# Mutating a nanobody against a Streptomyces acyl carrier protein

The site on this Streptomyces acyl carrier protein posed a problem of mixed chemistry. Aliphatic and aromatic side chains lay among acids, bases and small polar groups, on helices and loops, so a binder had to cover greasy surface while accommodating the charges beside it.

Target sequence: MIEDIVSAVVGRPVAAEDNFYDLGGTSLQAIRICTRIRKEAGVRISPEALFNSENIGEFAAAVAELRHAS

Starting binder, a 124-residue nanobody (VHH): QVQLQESGGGLVQAGGSLRLSCAASGRTFGILALGWFRQAPGKEREFVATVDWNSNDIVYADFVKGRFTLSRDNAKNMVYLQMNSLKPEDTAVYYCGALSRSYVGGKRRVDYYWGQGTQVTVSS

The predicted pose of the binder on its target:
């Protein structure tokens, strides 16, 4: 689950409606999140996708789309 | 926006060392992270190492296993990748990459910016 990966890296609960940038998400956290997604879900997604998503739910949907397209 | 210039690549025998340099210029105020990626022929570009520009915390890819060291010269907006114990599988084009703020259509965005790459070839 993408929200769980984000929560684990950020160190606190996140909701689908949270914006990663507004949460104070850092560049290293974004890289760690994307690395775990590649390892655990086999999806290659770039850190800018996390920063540029309106919220965590939108980011999770983007990951799901890449997973189905592969 | 931000401009990146790599240097230090070359040909080296297995077990050898190289030191890569990346100079950042232009709109450097927006840099969030600066680091290194690599792309071998027929493979996707993969993460190697990066430093968070504000915290100076560094992340390495698992395959690095202490063989590469990323360092930063804050006064010169430079990062260096010291590559030791090189293996033939390290052969790739190494790209400096900056995760940086940008402005597209008046919106707050974050994008990666890339240098032209520097070839590292490790012979057996």
């Amino acid at each position: 689950m993408i929200e769980d990966i984000v929560s684990a890296v950020v160190g606190r609960p996140v909701a689908a409606e949270d914006n990663f940038y507004d949460l104070g998400g850092t560049s290293l956290q974004a890289i760690r999140i994307c690395t775990r997604i590649r390892k655990e879900a086999g999806v290659r997604i770039s850190p800018e996708a996390l920063f540029n998503s309106e919220n965590i739910g939108e980011f999770a949907a983007a990951v799901a789309e890449l997973r189905h397209a592969s | 926006q931000v401009q990146l210039q790599e240097s230090g690549g070359g040909l080296v025998q297995a077990g050898g060392s190289l030191r890569l340099s990346c100079a950042a210029s232009g709109r450097t105020f927006g840099i969030l992270a600066l680091g290194w990626f690599r792309q071998a022929p027929g493979k996707e570009r993969e993460f190697v190492a990066t430093v968070d520009w504000n915290s100076n915390d560094i992340v390495y890819a698992d395959f690095v296993k202490g063989r590469f060291t990323l360092s930063r010269d804050n006064a010169k907006n430079m990062v260096y990748l010291q590559m030791n114990s090189l293996k033939p599988e390290d052969t790739a084009v190494y790209y400096c990459g900056a995760l940086s703020r940008s402005y597209v259509g008046g919106k707050r965005r974050v994008d990666y910016y890339w240098g032209q790459g520097t070839q590292v070839t490790v012979s057996s």

Structures and effects on binding all came from prediction, not measurement. Residues were numbered sequentially along each chain, without an antibody numbering scheme. Each round mutated the binder and was compared with the parent sequence, the best design up to that point.

## Round 1: D111→S

Computed for D111→S, in CDR3: much tighter binding to the target. The starting nanobody had no reliable placement, whereas the variant docked with S111 just grazing target E48. Removing a carboxylate beside that glutamate plausibly relieved repulsion. The variant became the parent sequence.

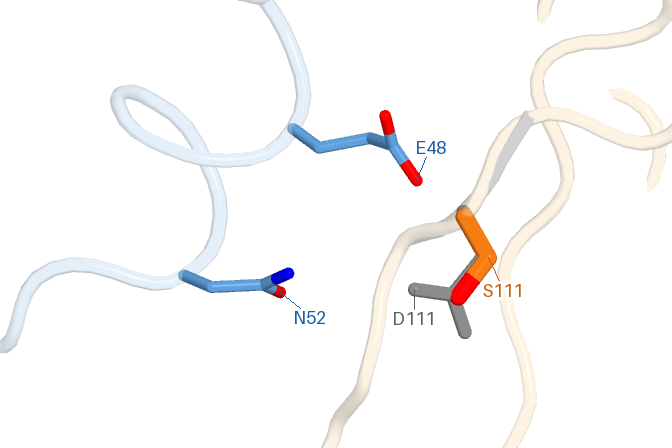
D111→S near target E48 and N52, with the old side chain gray, the new one orange and target residues blue. Here and below, any dashes link polar atoms that lie close in one sampled model; a bond that most other predictions lack is treated as absent in the text.

## Round 2: V59→I + R101→I

Variant V59→I + R101→I gave a predicted affinity gain. In CDR2, V59 had rested on target L28, and the longer isoleucine also reached I31 and R32. In CDR3, I101 still packed against target Y21 but lacked arginine's hydrogen bond to it. Both sites seemed to suit hydrocarbon, though neither mutation could be credited alone. Both were carried forward.

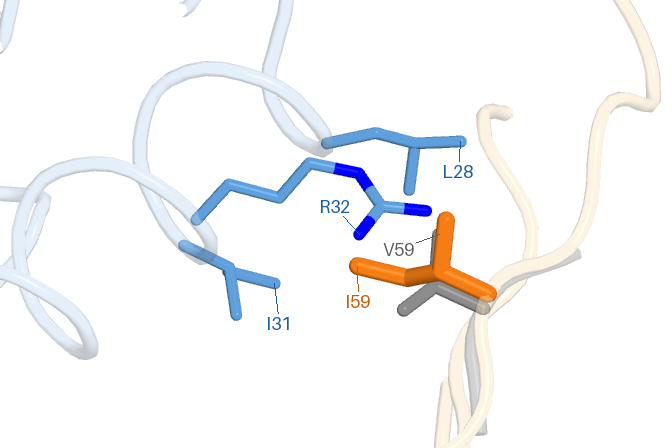
V59→I with target L28, I31 and R32.

## Round 3: R108→I

The binding outlook for R108→I was strongly negative. This CDR3 arginine had hydrogen-bonded to target N19, formed a salt bridge with D22 and lain against Y21. Isoleucine kept only the Y21 contact. Elsewhere, binder R45 lost a backbone hydrogen bond to target R44, while binder L32 gained one to target S27. Which change mattered was unclear, and the parent sequence stayed.

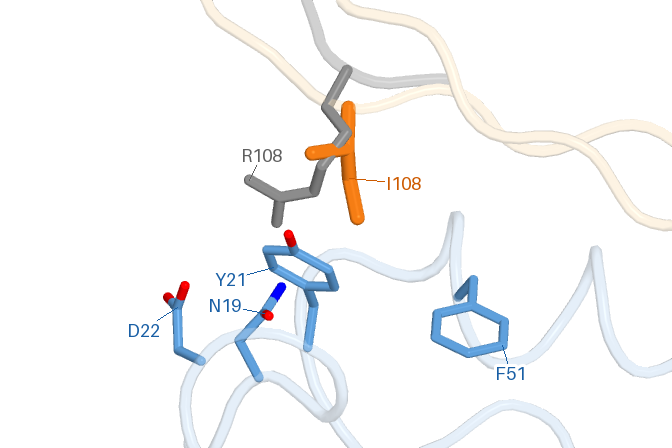
R108→I with target N19, Y21, D22 and F51.

## Round 4: I101→Q + S111→D

Together, I101→Q + S111→D were predicted to weaken the interaction greatly. Glutamine hardly met target Y21, and aspartate put negative charge next to target E48. Binder R108 also lost its polar links to target N19 and D22, and binder R45 its bond to target R44. Repulsion fitted round 1, but poorer packing could have contributed. Both were dropped.

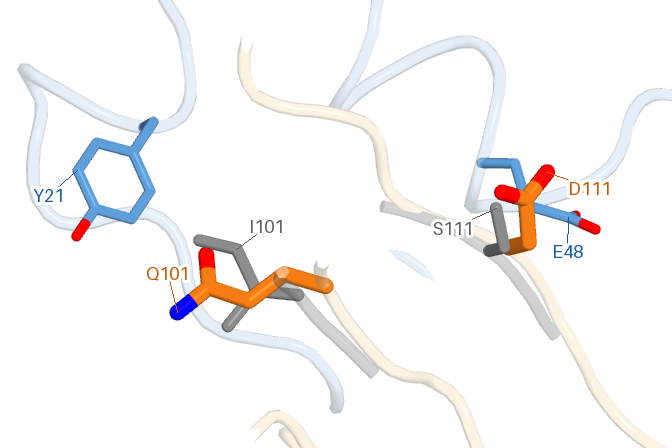
I101→Q + S111→D with target Y21 and E48.

## Round 5: Y112→N

Computed for Y112→N, in CDR3: far weaker binding. Tyrosine had covered target P47 and E48, with a backbone hydrogen bond to E48. Asparagine preserved the E48 contacts but left P47, and binder L99 came off target S27. Aromatic rings stack well on proline, which was probably part of tyrosine's value. Y112 was retained.

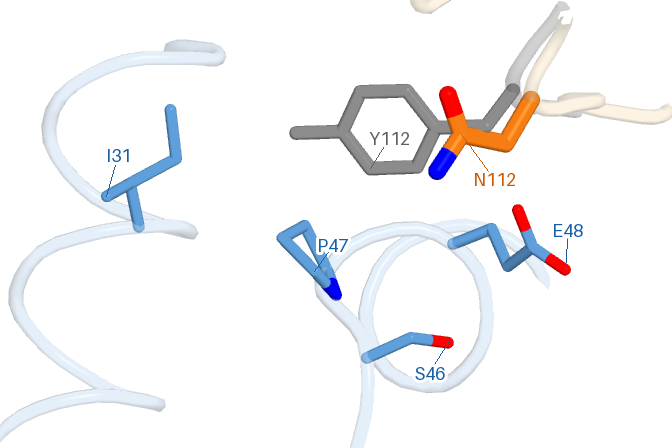
Y112→N with target I31, S46, P47 and E48.

## Round 6: A33→G

Variant A33→G showed a predicted gain in affinity. Both residues at this CDR1 position only brushed target S27, but neighbouring binder L32 gained a backbone hydrogen bond to S27 and packing against target F51. Losing the methyl group may have let the loop settle closer. G33 joined the parent sequence.

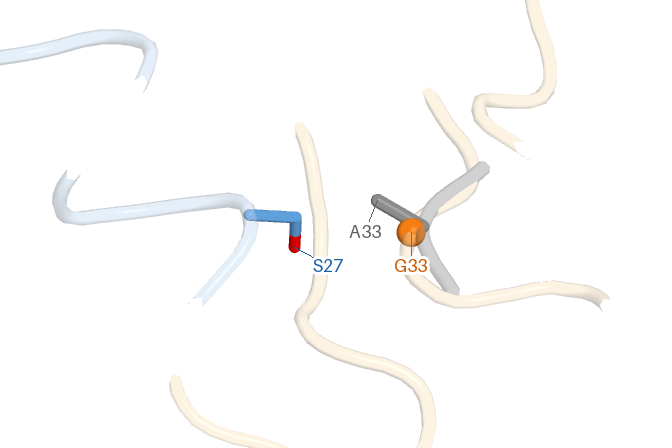
A33→G beside target S27.

## Round 7: R108→W

For R108→W, the binding outlook was sharply negative. Arginine's contacts with target N19, Y21 and D22 all vanished, replaced by a backbone hydrogen bond to target N52. The bulky indole apparently did not fit where arginine had lain. The mutation was discarded.

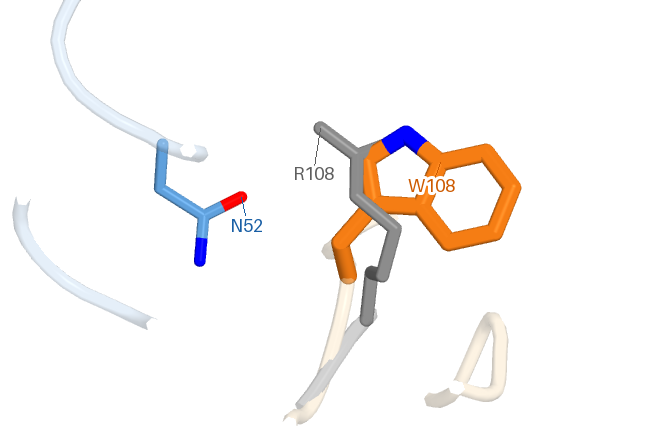
R108→W near target N52, with the old binder laid onto the new pose.

## Round 8: Y112→V

Y112→V weakened the modelled interaction substantially. Valine, like asparagine, held target E48 but missed P47. Binder L99 picked up both residues and binder V110 reached E48, while binder R45 lost its bond to target R44. Those new contacts seemed a poor substitute for tyrosine, which stayed.

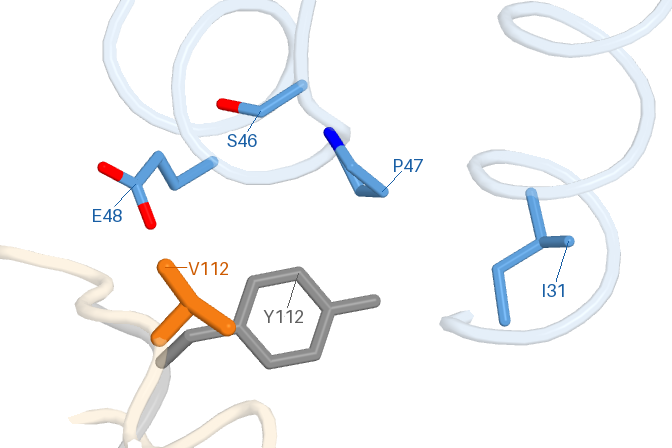
Y112→V with target I31, S46, P47 and E48.

## Round 9: Y112→A

Computed for Y112→A: weaker binding. Alanine gave up target P47 and the backbone bond, scarcely reaching E48. Binder L99 and V110 gained packing on E48, and L99 left target S27 and F51. The contacts did not explain why this cost less than asparagine or valine. The parent sequence was unchanged.

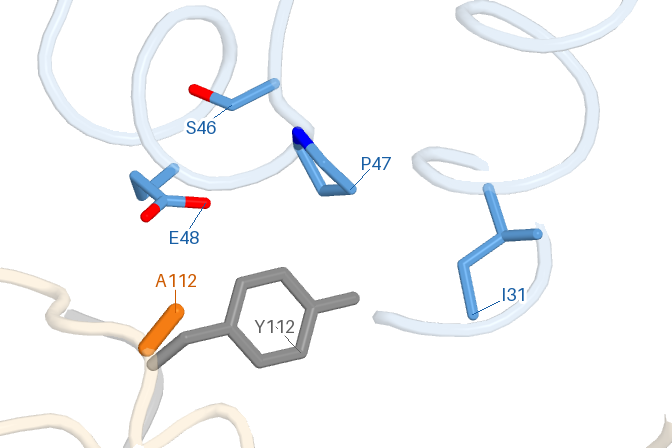
Y112→A with target I31, S46, P47 and E48.

## Round 10: I59→V + Y112→F

Variant I59→V + Y112→F brought a large predicted affinity loss. Valine still met target L28 and R32, and phenylalanine kept tyrosine's contacts with target P47 and E48. The pair removed just one methylene and one hydroxyl, and the contacts offered no explanation. Neither mutation was kept.

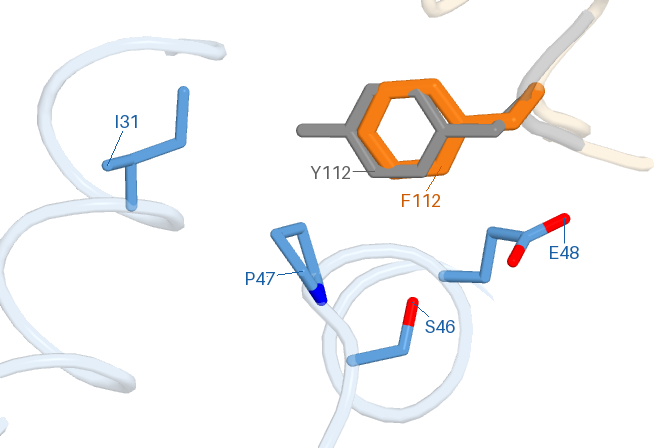
Y112→F with target I31, S46, P47 and E48.

## Round 11: S111→R

The binding outlook for S111→R was roughly neutral. Arginine, like serine, made only glancing contact with target E48 and formed no salt bridge. The position seemed to tolerate positive charge without profiting from it. Serine remained.

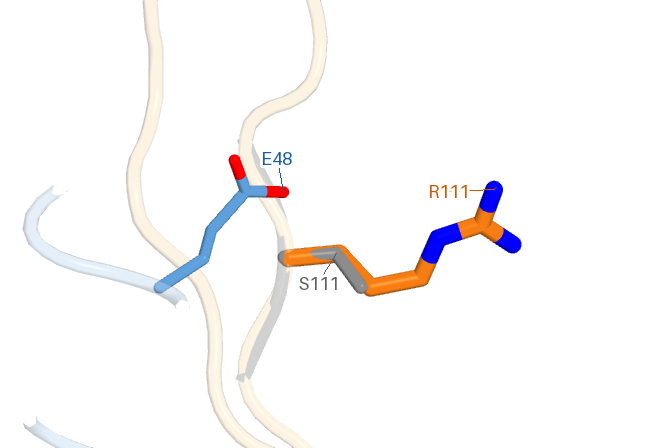
S111→R beside target E48.

## Round 12: G33→L + S111→A

G33→L + S111→A were predicted to weaken the interaction severely. Leucine pressed against target S27 and I31, but binder L32 lost target F51 and binder L99 lost S27. Alanine skimmed target E48 as serine had. Crowding at position 33 would fit round 6, although the mutations were not separated. Both were rejected.

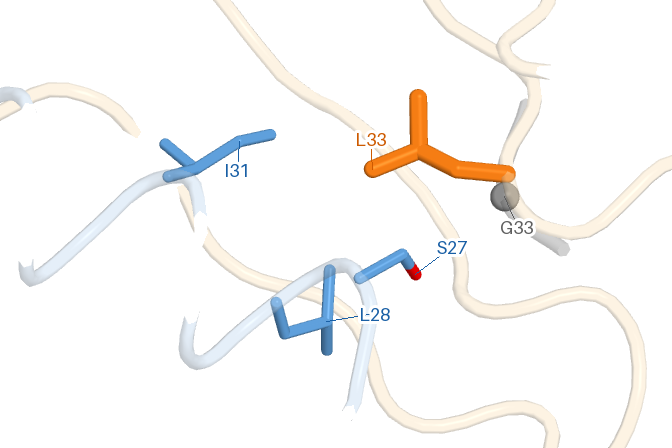
G33→L with target S27, L28 and I31.

## Round 13: D52→R + S111→E

Computed for D52→R + S111→E: much weaker binding, with no dependable pose. In CDR2, D52 had hydrogen-bonded to target S27 and packed against L28, a role perhaps ill suited to a long cation. Glutamate returned an acid to the position beside target E48. Either could have been responsible, and neither was carried forward.

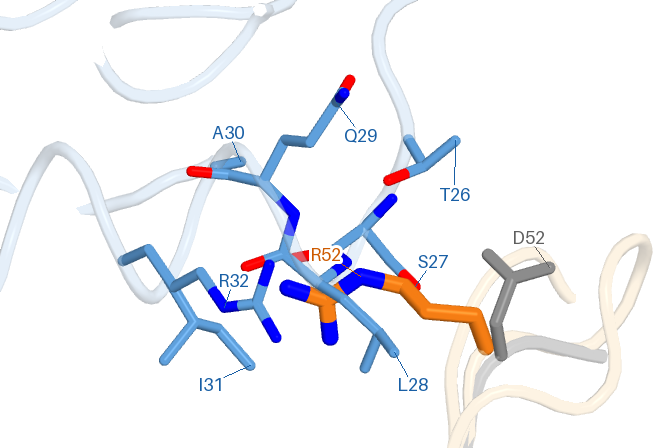
D52→R near target S27, L28 and I31, with the variant laid onto the earlier design's pose.

## Round 14: R108→Y

Variant R108→Y came out near parity in predicted affinity. Tyrosine lay against target Y21 without arginine's bonds to N19 and D22, so those bonds appeared dispensable. A flat group of suitable size may have served Y21 better than branched isoleucine or larger tryptophan. Arginine stayed in the parent sequence.

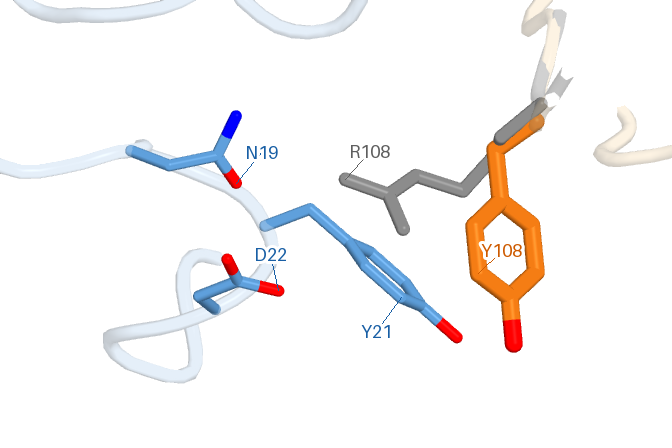
R108→Y with target N19, Y21 and D22.

## Round 15: R109→V

For R109→V, in CDR3, the binding outlook was about neutral. Both side chains sat at the fringe of target N52, suggesting that arginine's charge and length contributed little. The mutation was not adopted.

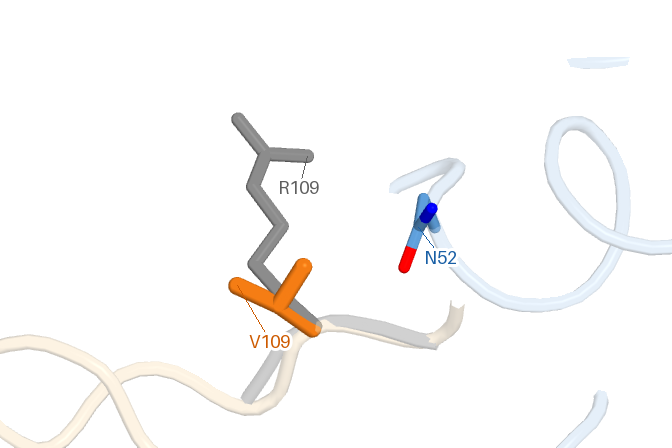
R109→V beside target N52.

## Round 16: T50→L

T50→L left the modelled interaction essentially alone. Threonine and leucine at this CDR2 position both packed against target I31, and the extra hydrocarbon found no new partner. Threonine was kept.

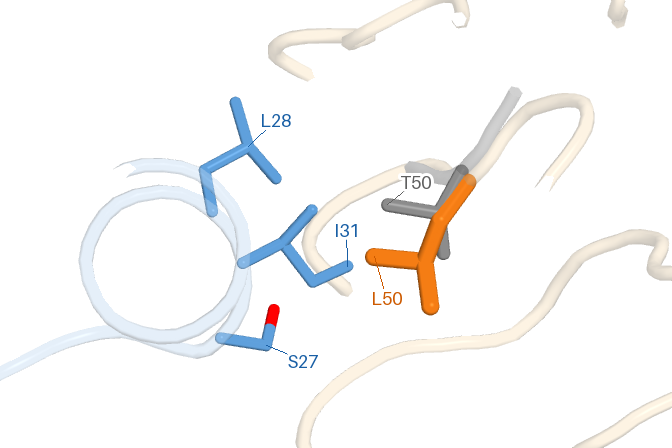
T50→L with target S27, L28 and I31.

## Round 17: V110→H

Computed for V110→H, in CDR3: weaker binding. Histidine kept valine's packing on target F51 and backbone hydrogen bond to target N52, and added target Y21. However, binder L32 lost F51. The larger, polar ring may have disturbed the nonpolar packing there. Valine remained.

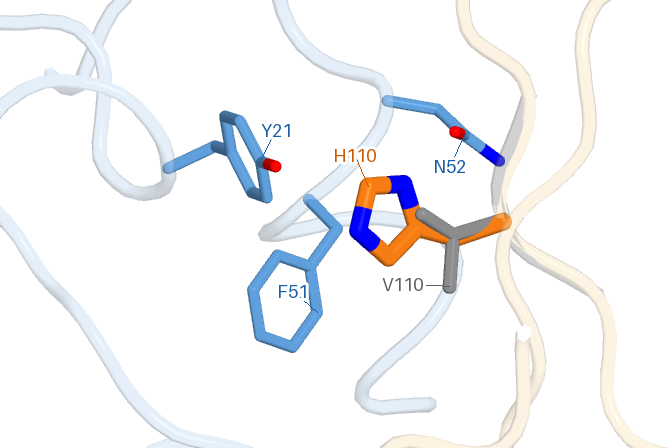
V110→H with target Y21, F51 and N52.

## Round 18: R109→Q

Variant R109→Q showed approximate parity in predicted affinity. Glutamine, like arginine and valine, made only marginal contact with target N52, as would suit a position on the rim of the interface. The parent sequence stood.

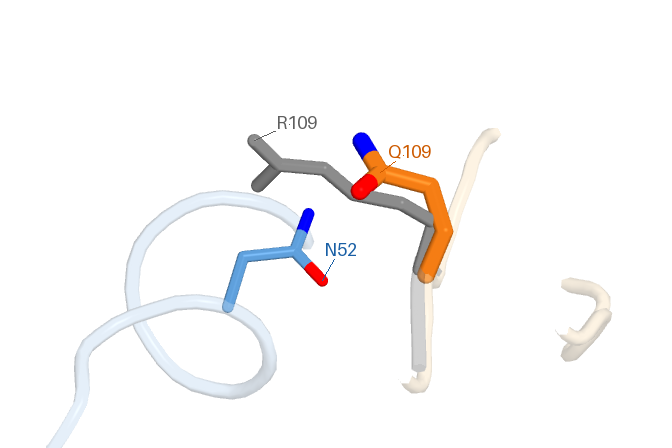
R109→Q beside target N52.

## Round 19: Y112→F

The binding outlook for Y112→F alone was negative. Phenylalanine preserved the contacts with target P47 and E48, and binder L99 gained P47, so the contacts did not show why the hydroxyl mattered. The loss was smaller than in round 10, implying that I59→V had added to that one. Tyrosine was retained.

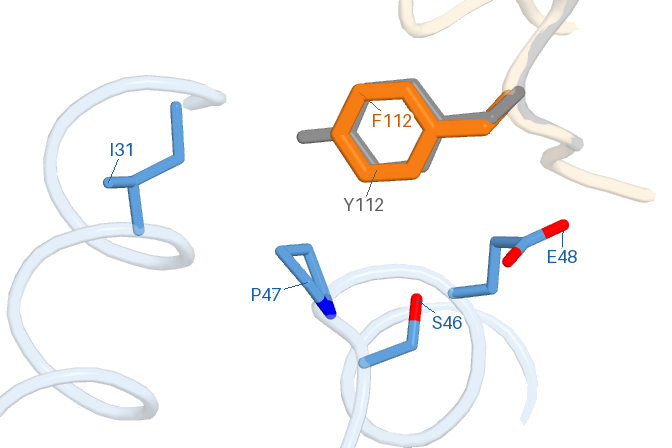
Y112→F with target I31, S46, P47 and E48.

## The resulting design: A33→G + V59→I + R101→I + D111→S

The best design was the parent sequence from round 6, with a confident modelled interface and far better predicted binding than the start.

Final sequence: QVQLQESGGGLVQAGGSLRLSCAASGRTFGILGLGWFRQAPGKEREFVATVDWNSNDIIYADFVKGRFTLSRDNAKNMVYLQMNSLKPEDTAVYYCGALSISYVGGKRRVSYYWGQGTQVTVSS

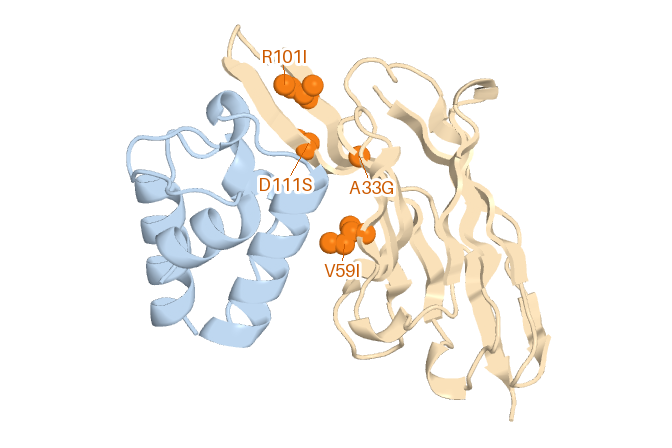
The whole final complex, with the target pale blue, the binder pale orange and side chains that differ from the start as orange spheres.

## What the target wanted from a binder

The predictions favored nonpolar coverage of the target's exposed hydrophobic residues. Binder I59 lay on target L28 and R32, binder F47 and T50 on target I31, and binder L32, L99 and compact V110 on target F51. Target Y21 was covered by binder I101 and by position 108, where arginine or tyrosine served. Over target P47 and E48, binder Y112 outperformed every replacement tried.

Polar contacts surrounded this packing. Binder D52 and the L32 backbone hydrogen-bonded to target S27, with glycine favored at binder position 33. Backbone hydrogen bonds also linked binder R45, V110 and Y112 to target R44, N52 and E48, respectively. In the framework, binder E44 paired with target R38 and R44, and binder D62 with target K39, though these salt bridges went untested.

The predictions argued against an acid at binder position 111, where serine or arginine sufficed, and against isoleucine or tryptophan at 108, histidine at 110 and, less certainly, bulk at 33. Binder position 109 tolerated varied side chains, and 50 accepted leucine, without predicted gain.